# Mutations in a minibinder against a UspA domain-containing protein

The target was a UspA domain-containing protein from Gammaproteobacteria.

Target sequence: MFKTILIPVDLEEPAFAQPAIAVALRELDPNGGTLHLMTVMPGFASPLVASFFDPATVKKAHQAVDKHLVDFAAQQLPANVPHSLSVHQGHPAERIIKQAAAINADMIIMSAHHRSRLDSALLGSNSARVVERAQCSVMILRGDALKAT

Starting binder sequence: VALDEIIEIAYEIAEKYKDYTGPIYVNILVEGIRIKAVSVEEDGKKEYIRIVLEDANGLQMDIFTFKR

Structure prediction before any mutation:
Amino acid sequence: MFKTILIPVDLEEPAFAQPAIAVALRELDPNGGTLHLMTVMPGFASPLVASFFDPATVKKAHQAVDKHLVDFAAQQLPANVPHSLSVHQGHPAERIIKQAAAINADMIIMSAHHRSRLDSALLGSNSARVVERAQCSVMILRGDALKAT
Amino acid sequence: VALDEIIEIAYEIAEKYKDYTGPIYVNILVEGIRIKAVSVEEDGKKEYIRIVLEDANGLQMDIFTFKR
């Protein structure tokens, strides 16, 4: 059983997080296990691009994403599941790896959507980088079974 | 639970077949989760074990865990 599971959520395609949450709820230690949902803000992945926006605009975008993630977690998680949430800016794979280390995650669970080679062990660029660089186990959920919810 | 046991089985398979350079196809059921394949893979500087799974609902899963 796992004490800390990290699930990166793409809020533009939130349905892909549902199978990952379902697996996490099955494998989470009922005695003190916690789930961490994270997202990386779209449109601000590059520090250079982000520097073109004034701080008030960045803060508003961050607050909107915070609310969206909070609402998503409230919809998807049972009320009794211990969990935490975070919103990040930057490169998705780098932020995922950093957050997994910061919370001492036992497992990262990601969905492999938008990949052309899901059956070949090749991953999308974010998934492949997370698998390569993470210091914990990584689970990748694949294929049309993601729709079986 | 099942995934902890599955990871341990995968380590044993990888050690037993350490001289083999491809997927090791199996059919092992652990608490309703089927282990379909185990492989030792390299990606950049890291060796890891890929575990191909299918759960009772037909969900396809890969676990990647690094060799110790």

All structures and binding outcomes described here were predicted by computation, and none was measured.

## Round 1: F66Y

Engineered into the starting design, the first incumbent, F66Y preserved predicted binding. In the binder's fourth strand, phenylalanine had rested against target Q135, whereas tyrosine hydrogen-bonded to the backbone of target E132. One contact may simply have compensated for the other, and the incumbent was retained.

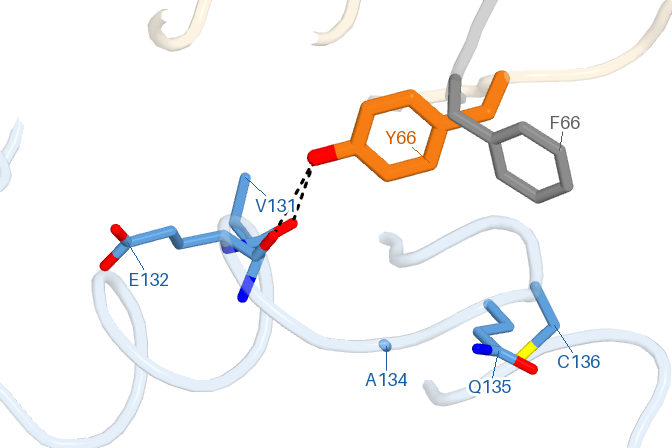
F66Y near target E132 and Q135, with the old side chain gray, the new one orange and target residues blue. Throughout, dashed lines are the polar contacts of just the one model drawn; the text counts only contacts that most of the models share.

## Round 2: F66P

In predicted binding, the F66P variant was greatly improved. Proline settled against target C136 instead of Q135, while binder D43 and T65 gained packing with target E132 and S137, respectively. A compact ring that restricts the backbone may have seated the strand's end better than either aromatic residue. This variant became the incumbent.

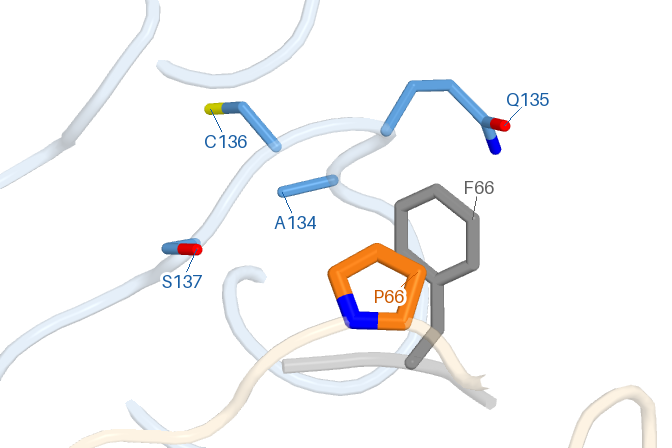
F66P beside target Q135, C136 and S137.

## Round 3: M61L

The M61L variant seemed, in the model, to bind far less strongly than the incumbent. Methionine in the fourth strand had spanned target M139 and L141, but leucine reached only L141, and binder T65 lost its packing with target S137. The shorter, branched side chain probably fitted this hydrophobic surface poorly, and M61 was kept.

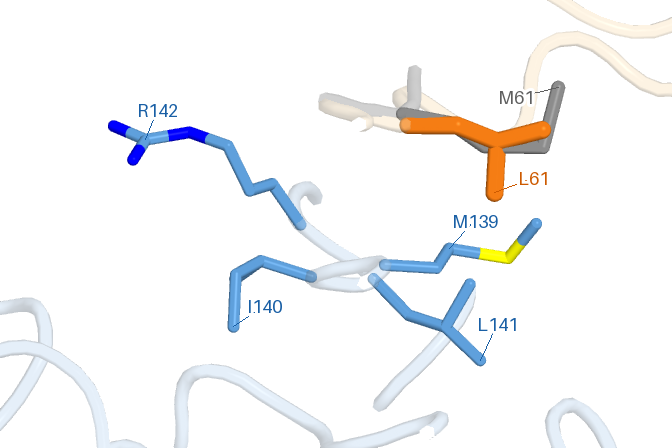
M61L alongside target residues M139 to R142.

## Round 4: L3F

The predicted effect of L3F was strongly unfavorable for binding. Leucine in the binder's first helix had nestled against target F2, E27 and M139, its backbone hydrogen-bonded to E27. The variant could not be placed reliably on the target, so crowding by the larger ring remained a conjecture. L3 stayed.

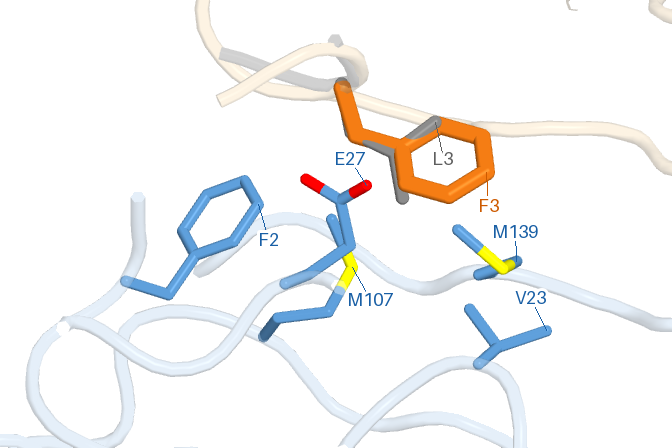
L3F among target F2, V23, E27, M107 and M139.

## Round 5: K67L

Per the model, binding after K67L moved neither up nor down appreciably. Neither lysine nor leucine at this binder loop position made lasting contact with the target, which probably explained why removing the charge mattered little. The mutation was not carried forward.

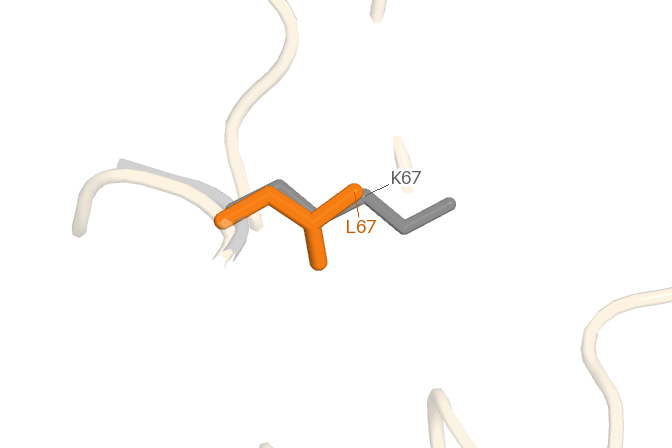
K67L, with no target residue near enough to be drawn.

## Round 6: D43A

Introduced into the incumbent, D43A tightened predicted binding. Aspartate in the binder's second strand had held a negative charge close to that of target E132. Alanine maintained the packing and presumably relieved the repulsion, outweighing a loss of packing between binder T65 and target S137. D43A joined F66P in the incumbent.

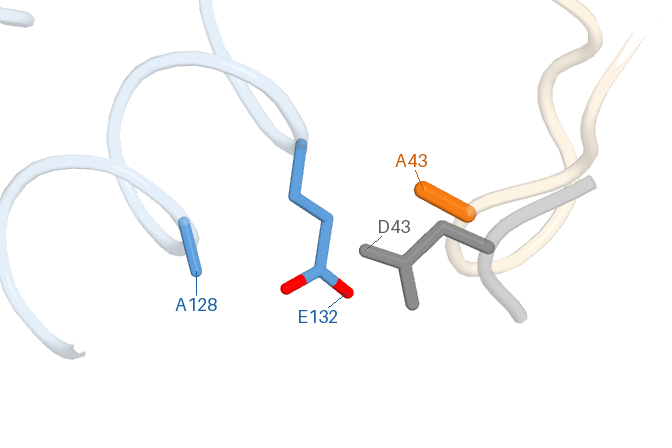
D43A near target A128 and E132.

## Round 7: F64Y

In computed binding, the F64Y variant was essentially unchanged. Like phenylalanine, tyrosine in the fourth strand lay against target V131 and I140 and shared a backbone hydrogen bond with V138. It also reached target L123 without evident benefit, suggesting that the shared ring mattered more than the hydroxyl. F64 remained.

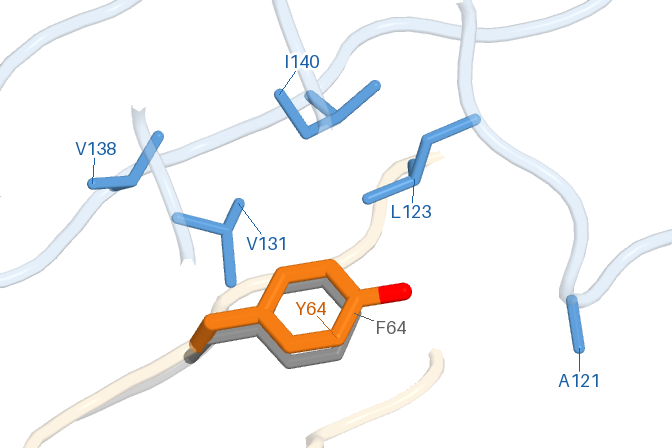
F64Y with target L123, V131, V138 and I140.

## Round 8: A2Y

It appeared from the prediction that the A2Y variant bound less strongly than the incumbent. Alanine at the start of the first helix had only grazed target E27, whereas tyrosine leaned on target M1. This added contact did not explain the decline, although bulk may have been awkward here. Alanine was retained.

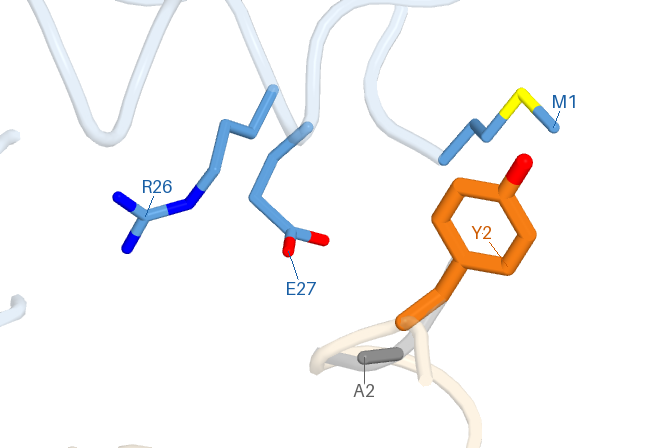
A2Y near target M1, R26 and E27.

## Round 9: I7R

For I7R, the modelled effect on binding was unfavorable. Arginine in the first helix kept isoleucine's contact with target F2 and added a hydrogen bond to target S137, but binder D4 lost its own contact with F2. Placing a charge beside a nonpolar surface may have cost more than the bond returned. I7 stayed.

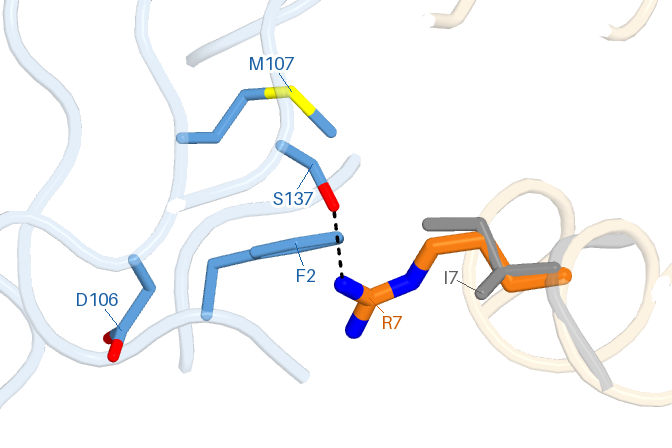
I7R among target F2, D106, M107 and S137.

## Round 10: G44H

According to the model, binding after G44H stayed about level with the incumbent's. Glycine in this binder loop had scarcely reached target E132, while histidine lay against it and formed a hydrogen bond. Such polar bonds compete with water, which may have limited the gain. The mutation was set aside.

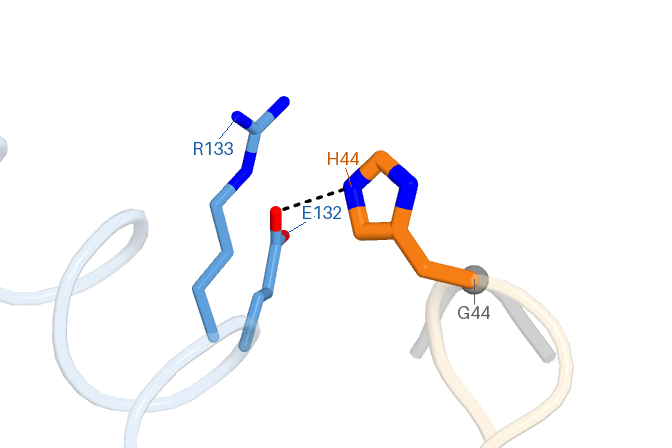
G44H beside target E132 and R133.

## Round 11: Y48V

Built into the incumbent, Y48V strengthened predicted binding. Tyrosine in the third strand had pressed against target V131, which valine only brushed, and binder K46 gained a hydrogen bond to the backbone of target E132. Valine suits β-strands, and its smaller size may have let neighboring residues settle more favorably. Y48V was carried forward with D43A and F66P.

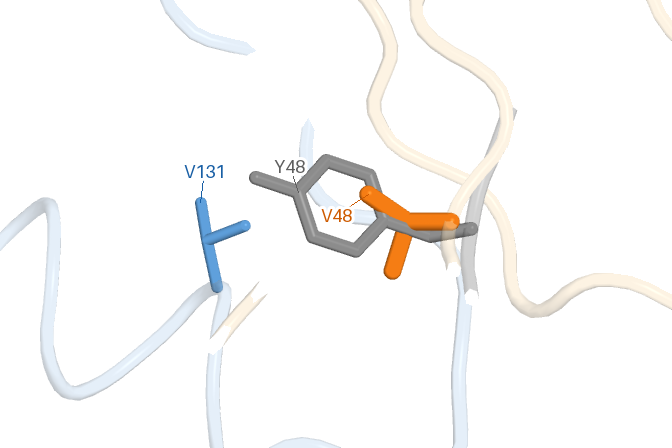
Y48V next to target V131.

## Round 12: E31L

As to predicted binding, the E31L variant was comparable to the incumbent. Neither glutamate nor leucine in this binder loop engaged the target consistently, so the added hydrophobic surface apparently had no partner. The incumbent stood.

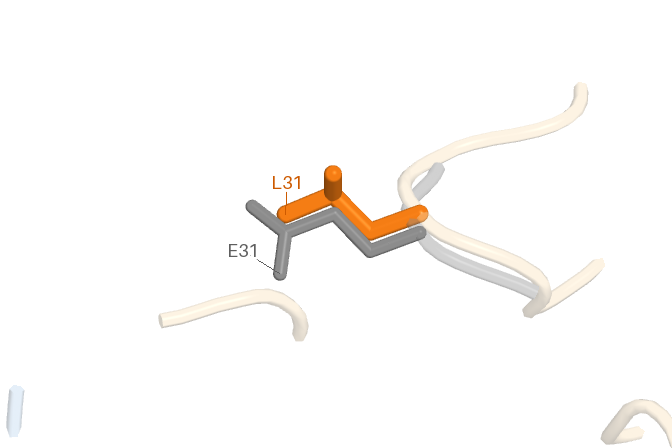
E31L, with no target residue within drawing distance.

## Round 13: T65Y

The T65Y variant seemed, by computation, to bind much more weakly than the incumbent. Threonine in the fourth strand had both fitted against target S137 and hydrogen-bonded to it, whereas tyrosine made only glancing contact. Binder D4 also lost its packing with target F2. The long aromatic side chain probably could not reproduce threonine's close polar fit, and T65 was kept.

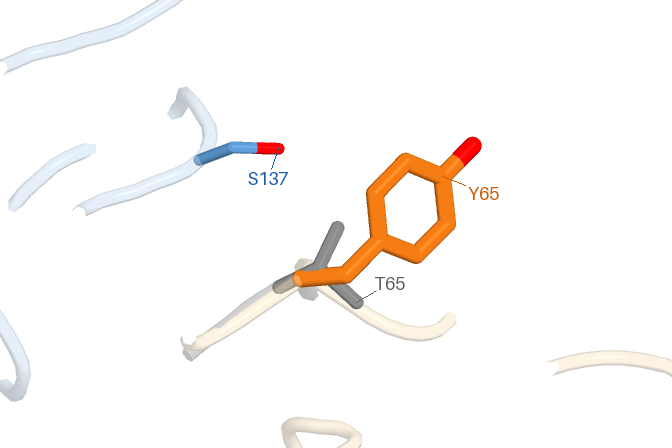
T65Y beside target S137.

## Round 14: I33V

The computed effect of I33V was neutral for binding. Isoleucine in the second strand had been marginally in contact with target R26, and the shorter valine had no persistent partner. Little appeared to depend on that contact, although binder L59 gained packing with target L141. The mutation was not adopted.

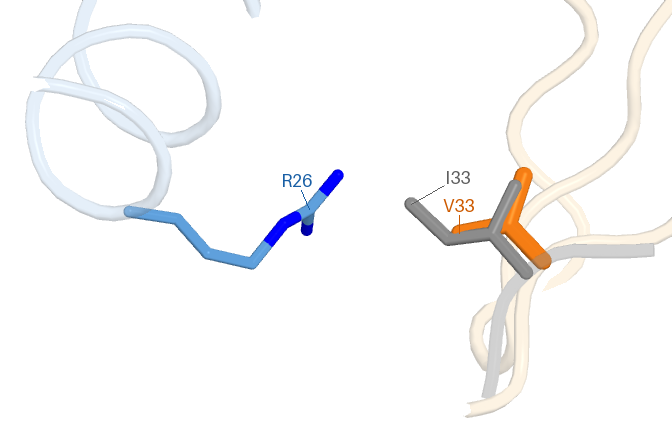
I33V near target R26.

## Round 15: A2D

In the model, binding after A2D moved downward relative to the incumbent. Alanine's backbone in the first helix had hydrogen-bonded to target E27; aspartate instead bonded to the backbone of target M1 and brought a like charge near E27. Binder V1 and L3 lost packing with target M1 and M139, respectively, suggesting that repulsion had shifted the helix tip. A2 remained.

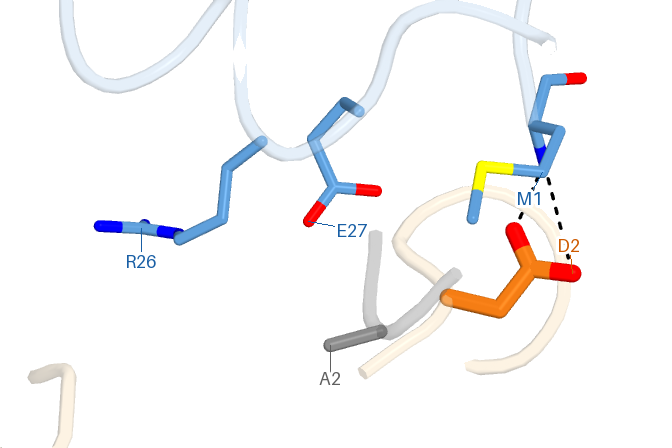
A2D with target M1, R26 and E27.

## Round 16: M61V

Placed in the incumbent, M61V loosened predicted binding. Valine in the fourth strand still met both of methionine's partners, target M139 and L141, so the contacts alone did not account for the loss. Together with M61L, the result suggested that a flexible, unbranched side chain covered this surface better than a branched one. Methionine was retained.

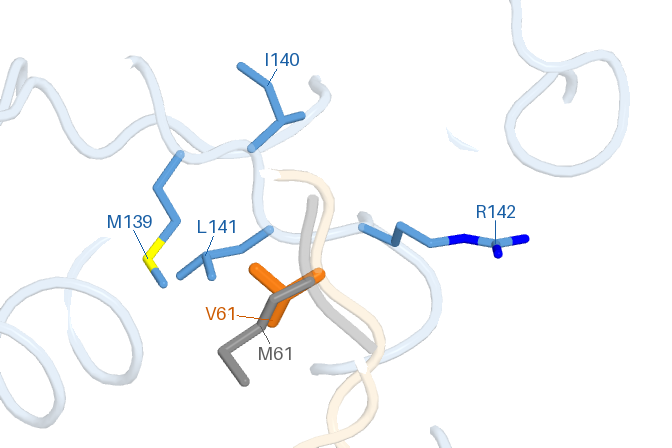
M61V alongside target residues M139 to R142.

## The design combining D43A, Y48V and F66P

The best design overall carried D43A, Y48V and F66P. Its interface was modelled with confidence, and it was predicted to bind far better than the starting design.

Final binder sequence: VALDEIIEIAYEIAEKYKDYTGPIYVNILVEGIRIKAVSVEEAGKKEVIRIVLEDANGLQMDIFTPKR

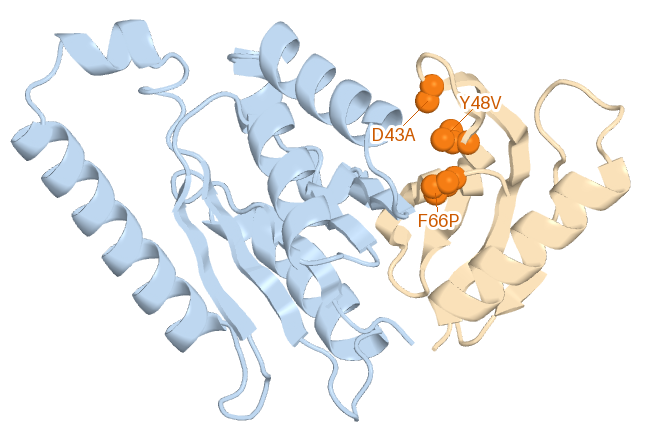
The final complex, with the target pale blue, the binder pale orange and the side chains changed by D43A, Y48V and F66P as orange spheres.

## What the predictions favored

The modelled interface centered on the binder's fourth strand, where Q60, D62 and F64 paired backbone to backbone with target R142, I140 and V138, and D62 formed a salt bridge with R142. Along this strand, the predictions favored flexible methionine at 61 over target M139 and L141, small polar threonine at 65 against target S137, and proline at 66 beside target C136. Either phenylalanine or tyrosine served at 64.

On one flank, the binder's first helix met target M1, F2, E27 and M139, and fared best with alanine at 2 and aliphatic side chains at 3 and 7. On the other, near target V131 and E132, the predictions preferred small, uncharged residues at binder positions 43 and 48.

The choices to avoid were acidic residues facing target E27 or E132 from binder positions 2 or 43, aromatic bulk at 2, 3, 48, 65 or 66, arginine at 7, and branched replacements for M61. Mutations at binder positions 31, 33, 44 and 67 made little difference. Overall, predicted binding appeared to benefit more from compact fit and relief of charge repulsion than from larger side chains reaching for additional contacts.